# Changing a nanobody against an HNH endonuclease

The target is an HNH endonuclease from Psychroflexus, possibly one domain of it.

Target sequence: MTKNQEEEWRTVELEPQFKENQSIEVSNLGDARRIKKTGKTWPVKLGNINGYASVSITLKAGGNRSRYLHKLIAETFLDKRDDQIFVIHKDYDKQNNHVSNLAWANKKEKEKHQFKNPKWLAKSKMVKNSKLSEDDVRKIKRMLNSPNRKYKMRDLAKKFQISEMQLYRIKKGKNWTHVKI

The binder is a nanobody, with the starting sequence: QVQLQESGGGLVQAGGSLTLSCAVSGLTFSNYLMGWFRQAPGKEREFVAAIGRLGVLTYYTDSVKGRFTISRDNAKNTVFLQMNSLKPEDTAVYYCAAQRRGGSPRGDNPSEYNYWGQGTQVTVSS

Modelled complex:
Amino acid sequence: MTKNQEEEWRTVELEPQFKENQSIEVSNLGDARRIKKTGKTWPVKLGNINGYASVSITLKAGGNRSRYLHKLIAETFLDKRDDQIFVIHKDYDKQNNHVSNLAWANKKEKEKHQFKNPKWLAKSKMVKNSKLSEDDVRKIKRMLNSPNRKYKMRDLAKKFQISEMQLYRIKKGKNWTHVKI
Amino acid sequence: QVQLQESGGGLVQAGGSLTLSCAVSGLTFSNYLMGWFRQAPGKEREFVAAIGRLGVLTYYTDSVKGRFTISRDNAKNTVFLQMNSLKPEDTAVYYCAAQRRGGSPRGDNPSEYNYWGQGTQVTVSS
């Protein structure tokens, strides 16, 4: 739930392995910036790791390490219990880093949240809600019963753009039983 | 229940040193910015020092910079105040306090602290 809030910037407390001459701030609205003691700021060039925004931070030992923006924001703004080591996006949008969209979670809470994802639910239903027509299924059944040629299940599933599980259920008579050759 | 228990106060001569400790229980210590405040007789409670959740960021009131050092040990749920070069004007009751995440980033606003200790007396004689 995004509101038209006044932006609040807070200093990120970086771990000791990072160089001290880096001052990074994050905002409750999901942004990051670098800041000097003079108050001068620069934009952070955000990276992307698996759809998540990231911040590159210089190590004392040399080189850089990326930190997730959503985790930096949660560490800075939100309470957690000791067992909560993950940060989730409430609306499942990896780029929506408003503090109101973030929550700390333990493994169990994270998994429970993942299974409620509409994308996950739609993917599960897509296996059940095949785009096959009755004509497609007749063709599949003829190919499975062909006396002249055996098709690999993987290849046949690919040809009709279905999962191997969907194809297996057709073969075993669990789905589309009303369709006759 | 949350408990903050200060120790290490006492009587010390000017120029001397004391280490205050604050043992914390009943909360997830690593979620809290920790602060030290002090109150002399007849005066308002004033900010002394604060330390961030990881023990990396520290803040001090000007009158104690260079003399006092705040630190924390998150494995022992303890925050410390090393007070060196003590002056008679440092005489006060010293309070440990804990601020939940989402409060002031500098830790100098006492109204934003959720839990307070009972205090320990520090007396610096001339």

The target site spans a strand (R10, T11), the following loop (V12 to P16), part of a helix (E75 to F77) and another loop (L78 to D82). Numbering is sequential along each chain, with no antibody scheme. All structures and binding effects here are computed and have not been tested experimentally.

Changes are always in the binder. Each mutant is compared with the working design, the best so far, which is replaced only when a change is kept.

## L57V

Q: Binder L57, in CDR2, rests against target E13 and hydrogen-bonds to it through its backbone. Does L57V make the binder stick better?

A: No, predicted binding worsens. The mutant cannot be placed reliably on the target. Valine may be too short to replace leucine here.

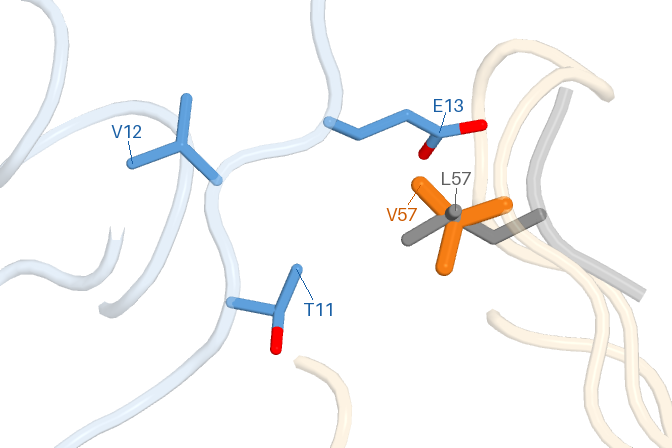
L57V near target T11, V12 and E13, with the old side chain gray, the new one orange and target residues blue. Here and below, any dashes link polar atoms that lie close in one sampled model; the description keeps to bonds found in a majority of the models.

## L57M

Q: With leucine again lying against target E13, is the L57M version a better binder?

A: No, it is predicted to be poorer, and its position is uncertain. Methionine is also hydrophobic, so leucine's particular shape may matter.

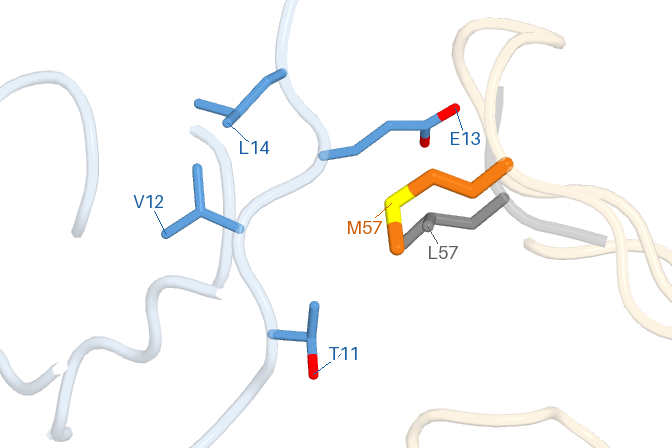
L57M near target T11 to L14.

## G102V

Q: Binder G102, in CDR3, makes a backbone hydrogen bond to target R10. Does G102V reduce affinity?

A: Yes, predicted affinity decreases. No dependable arrangement emerges, though a branched, nonpolar side chain may fit this spot poorly.

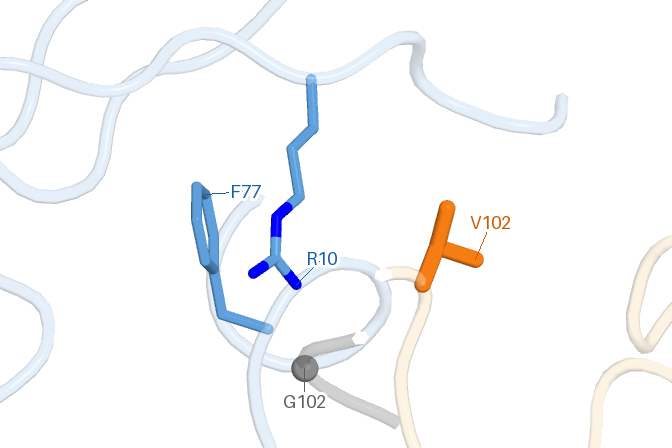
G102V laid onto the earlier design's pose, with target R10 and F77.

## G52N

Q: Binder G52, in CDR2, only grazes target E13. Could G52N give a tighter hold?

A: No, the modeled hold is far looser, with no trustworthy placement. A side chain here might crowd the CDR2 backbone that grips E13.

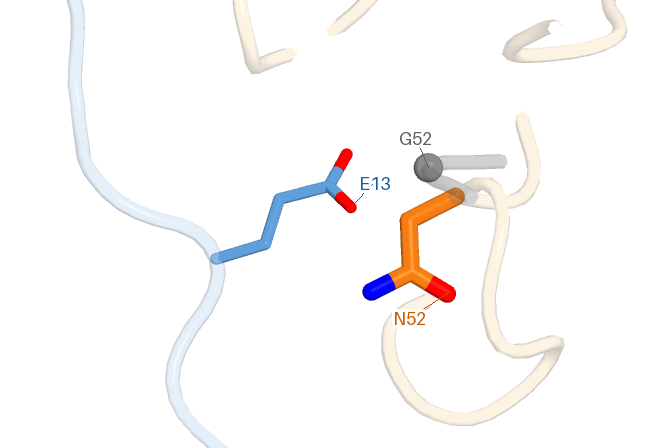
G52N beside target E13.

## G102N

Q: Binder G102 offers target R10 only its backbone. How does G102N affect affinity?

A: Predicted affinity increases, and G102N is kept. N102 contacts target D79 in place of R10. Binder N31 trades contact with K80 for a hydrogen bond to D82, while binder R101 shifts toward K80, losing some contact with E75 and L78. A small polar side chain plausibly suits the acidic D79.

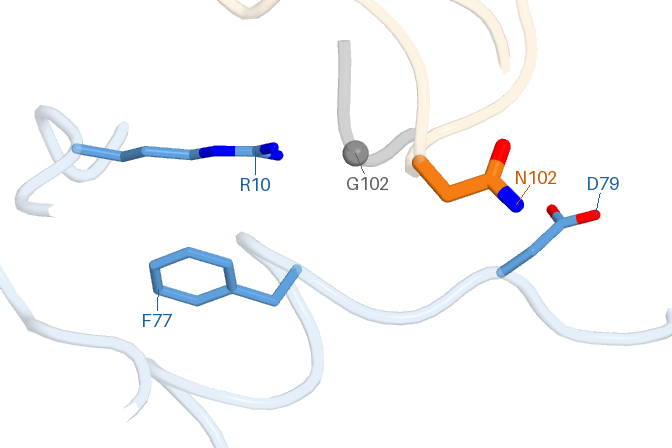
G102N with target R10, F77 and D79.

## T28Y and N102W

Q: Binder T28, in CDR1, touches and hydrogen-bonds to target D82, while N102 meets D79. Is the mutant with T28Y and N102W a poorer binder?

A: Yes, far poorer by prediction. Y28 still touches D82 but bonds through its backbone. W102 exchanges D79 for a backbone bond to R10, and binder R101 loses its bond to E75. Either ring could be too bulky.

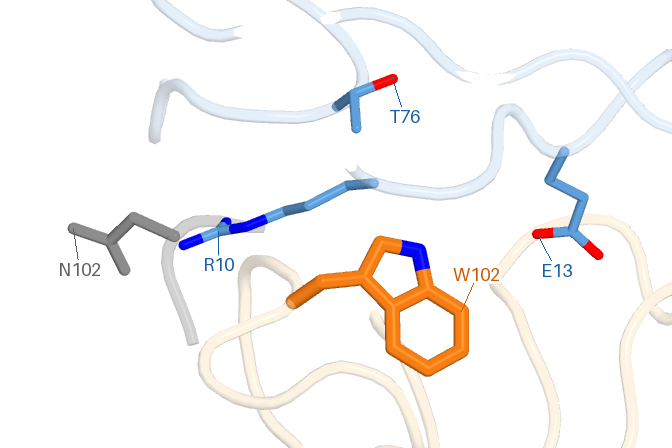
N102W with target R10, E13 and T76, the old binder laid onto the new pose.

## R101T and N114R

Q: In CDR3, binder R101 bonds to the target's E75 backbone and lies along L78, D79 and the like-charged K80. Binder N114 has no lasting contact. Do R101T and N114R help the binder stick?

A: Yes, predicted binding improves, and both are kept. T101 hydrogen-bonds to D79 and the K80 backbone, and R114 forms a salt bridge with D79. In CDR1, T28 and Y32 gain bonds to D82. Relieving repulsion and pairing opposite charges could both help, but their shares cannot be separated.

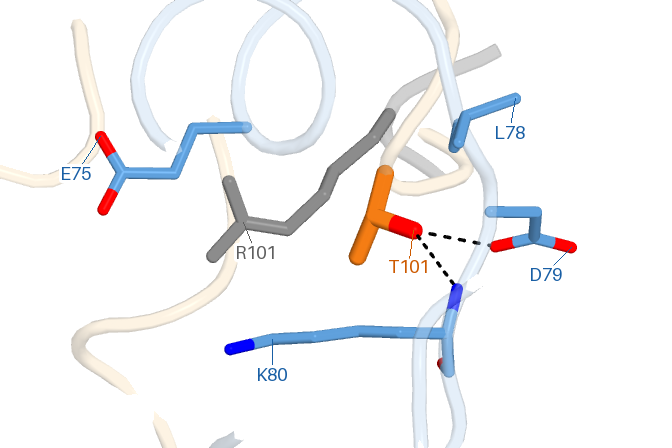
R101T with target E75, L78, D79 and K80.

## T28R and P105W

Q: Binder T28 bonds to target D82 through both side chain and backbone, and P105, in CDR3, leans on R10. Is the version with T28R and P105W a better binder?

A: No, it is predicted to be much poorer. R28 bonds to D82's backbone without forming a salt bridge, and W105 meets T11 instead of R10. Binder Y32 loses its bond to D82, and T101 its backbone bond to D79. Either larger residue might unsettle the fit.

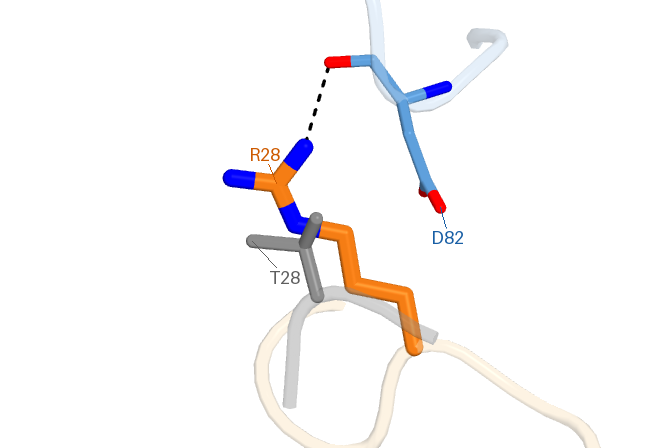
T28R beside target D82.

## N31R

Q: Binder N31, in CDR1, touches target K80 and hydrogen-bonds to D82. Does N31R reduce affinity?

A: Yes, predicted affinity falls sharply. R31 reaches the backbones of D82 and Q84 but brings positive charge close to K80. Repulsion may outweigh the new bonds.

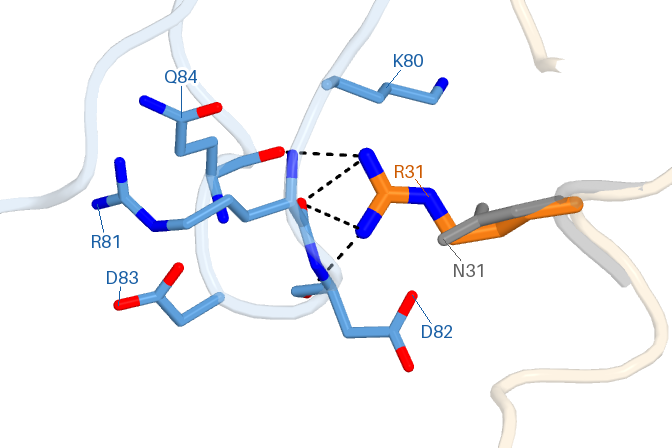
N31R with target K80 to Q84.

## L54I

Q: Binder L54, in CDR2, bonds to target E13 through its backbone and covers E13, L14 and E15. Could L54I tighten the hold?

A: No, a much looser hold is expected. I54 retains only E13, and CDR1 loses contacts with K80 and D82. Branching next to the backbone may change how the binder sits.

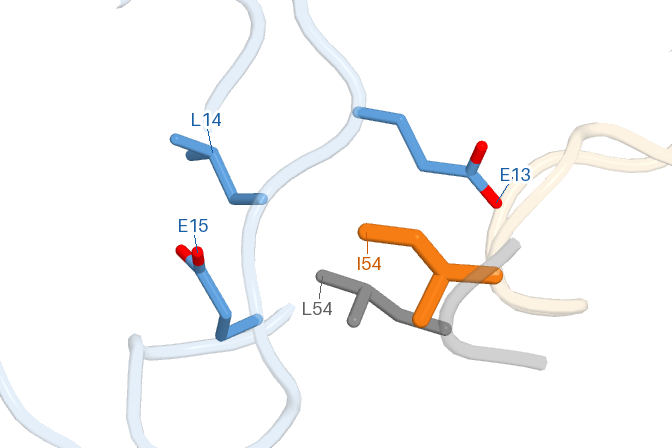
L54I with target E13, L14 and E15.

## R100Y and G103A

Q: In CDR3, binder R100 just brushes target D79, and G103 makes a backbone bond to R10. How do R100Y and G103A affect affinity?

A: Computed affinity decreases greatly. Y100 gains contacts from K80 to D82, but A103 loses the R10 bond and CDR1 loses part of its grip. Tyrosine may compete with CDR1, or alanine may distort CDR3.

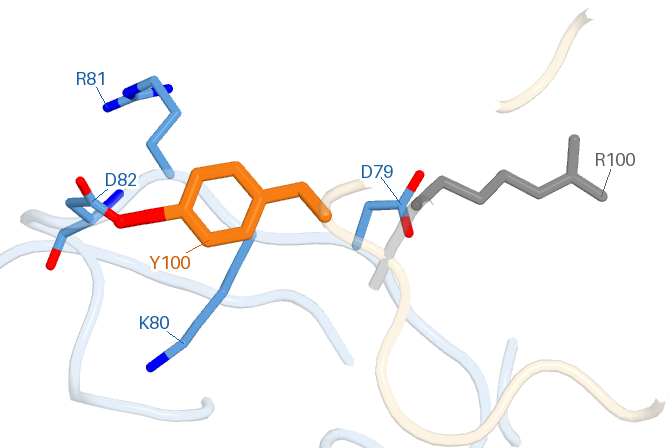
R100Y with target D79 to D82.

## N31G

Q: Binder N31 lies against target K80 and bonds to D82. Is the N31G mutant a poorer binder?

A: Yes, it is predicted to be far poorer. G31 makes no stable contact, binder T28 and Y32 lose bonds to D82, and R53 loses its salt bridge with E75. Asparagine's amide probably helps organize this edge of the interface.

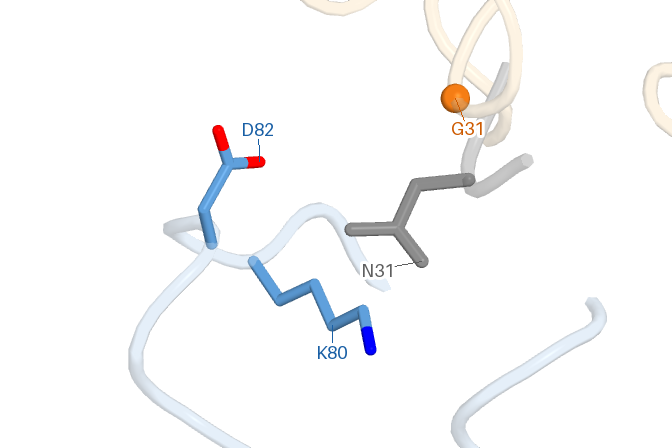
N31G with target K80 and D82.

## G103E

Q: Binder G103 bonds to target R10 through its backbone. Does G103E make the binder stick better?

A: No, predicted binding is much worse, and the mutant has no reliable placement. Although glutamate could pair with R10, the loop may need glycine's small size or flexibility.

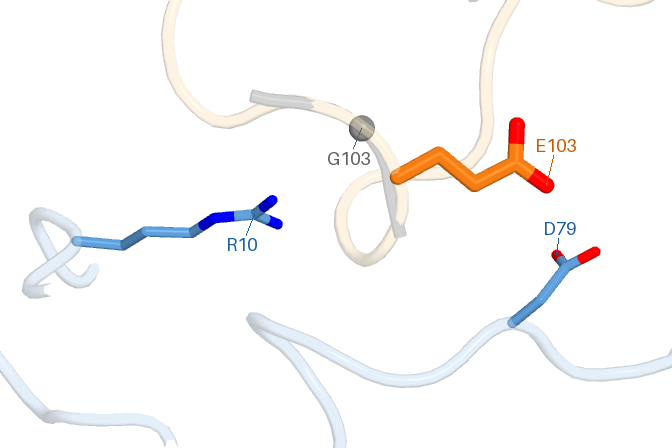
G103E laid onto the earlier design's pose, with target R10 and D79.

## R53K

Q: Binder R53, in CDR2, makes a backbone bond to target E13 and a salt bridge with E75. Is the R53K version a better binder?

A: No, it is expected to be poorer. K53 keeps the E13 bond but replaces the salt bridge with a bond to E75's backbone. Arginine's longer reach and broader charged tip probably suit the carboxylate better.

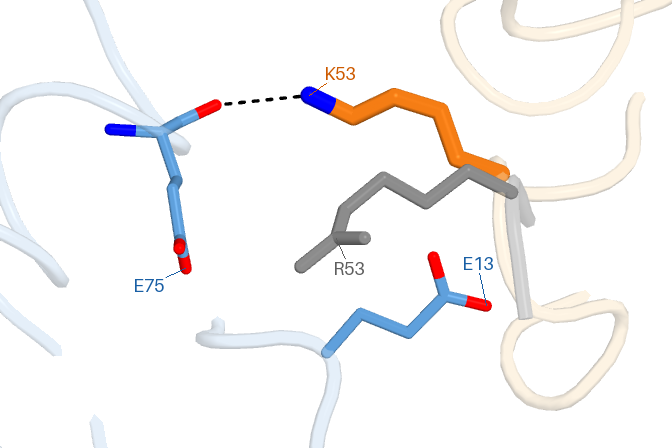
R53K with target E13 and E75.

## N102K

Q: Binder N102 now makes a backbone bond to target R10 and nestles against F77, L78 and D79. Does N102K reduce affinity?

A: Yes, predicted affinity drops steeply. K102 only skims R10, F77 and D79, and CDR1 loses bonds to D82. Like valine and tryptophan, lysine may lack the compact polar shape this spot favors.

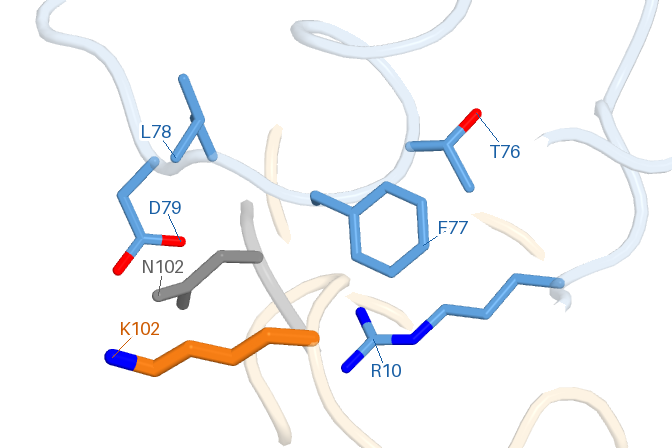
N102K with target R10 and T76 to D79.

## L54H

Q: Binder L54 lies across target E13, L14 and E15, with a backbone bond to E13. Could L54H give a tighter hold?

A: Yes, the modeled hold is tighter, and L54H is kept. H54 retains the bond and touches E13 and E15, but no longer L14. No new contact explains the gain, though a polar ring may suit two glutamates better than leucine or isoleucine does.

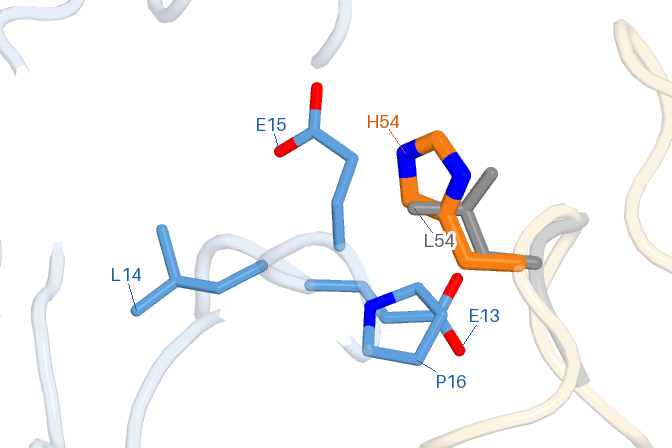
L54H with target E13 to P16.

## The final design

The best design carries L54H, R101T, G102N and N114R. It is predicted to bind far better than the start, with a confidently modeled interface.

Final sequence: QVQLQESGGGLVQAGGSLTLSCAVSGLTFSNYLMGWFRQAPGKEREFVAAIGRHGVLTYYTDSVKGRFTISRDNAKNTVFLQMNSLKPEDTAVYYCAAQRTNGSPRGDNPSEYRYWGQGTQVTVSS

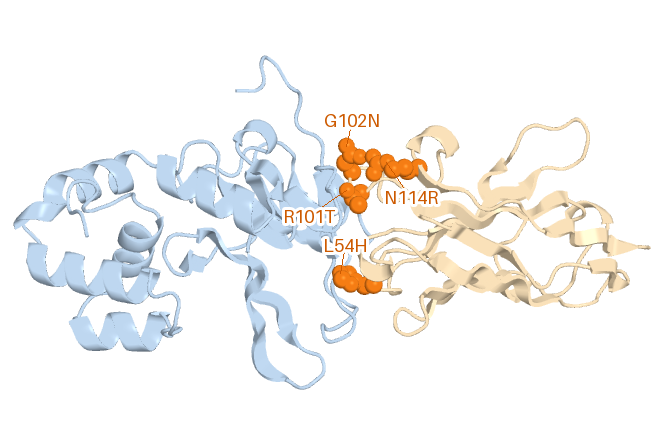
The whole final complex, with the target pale blue, the binder pale orange and the changed side chains as orange spheres.

## What this target wants

Around target E13, the predictions favor backbone hydrogen bonds from binder positions 53 to 57. They prefer glycine at 52, arginine at 53 to pair with target E75, histidine at 54 and leucine at 57.

Along target F77 to D82, they favor compact polar residues: binder T28, N31, T101 and N102. Binder Y32 adds a bond to D82 and R114 a salt bridge with D79, although T101 and R114 are only tried together. At target R10, they favor binder G103, with P105 alongside.

The predictions argue against positive charge beside target K80, replacing the glycines at binder 52 and 103, and bulky side chains at 102. Even conservative swaps in CDR2 can weaken predicted binding, and new contacts may not pay when they come at the expense of CDR1's bonds to target D82.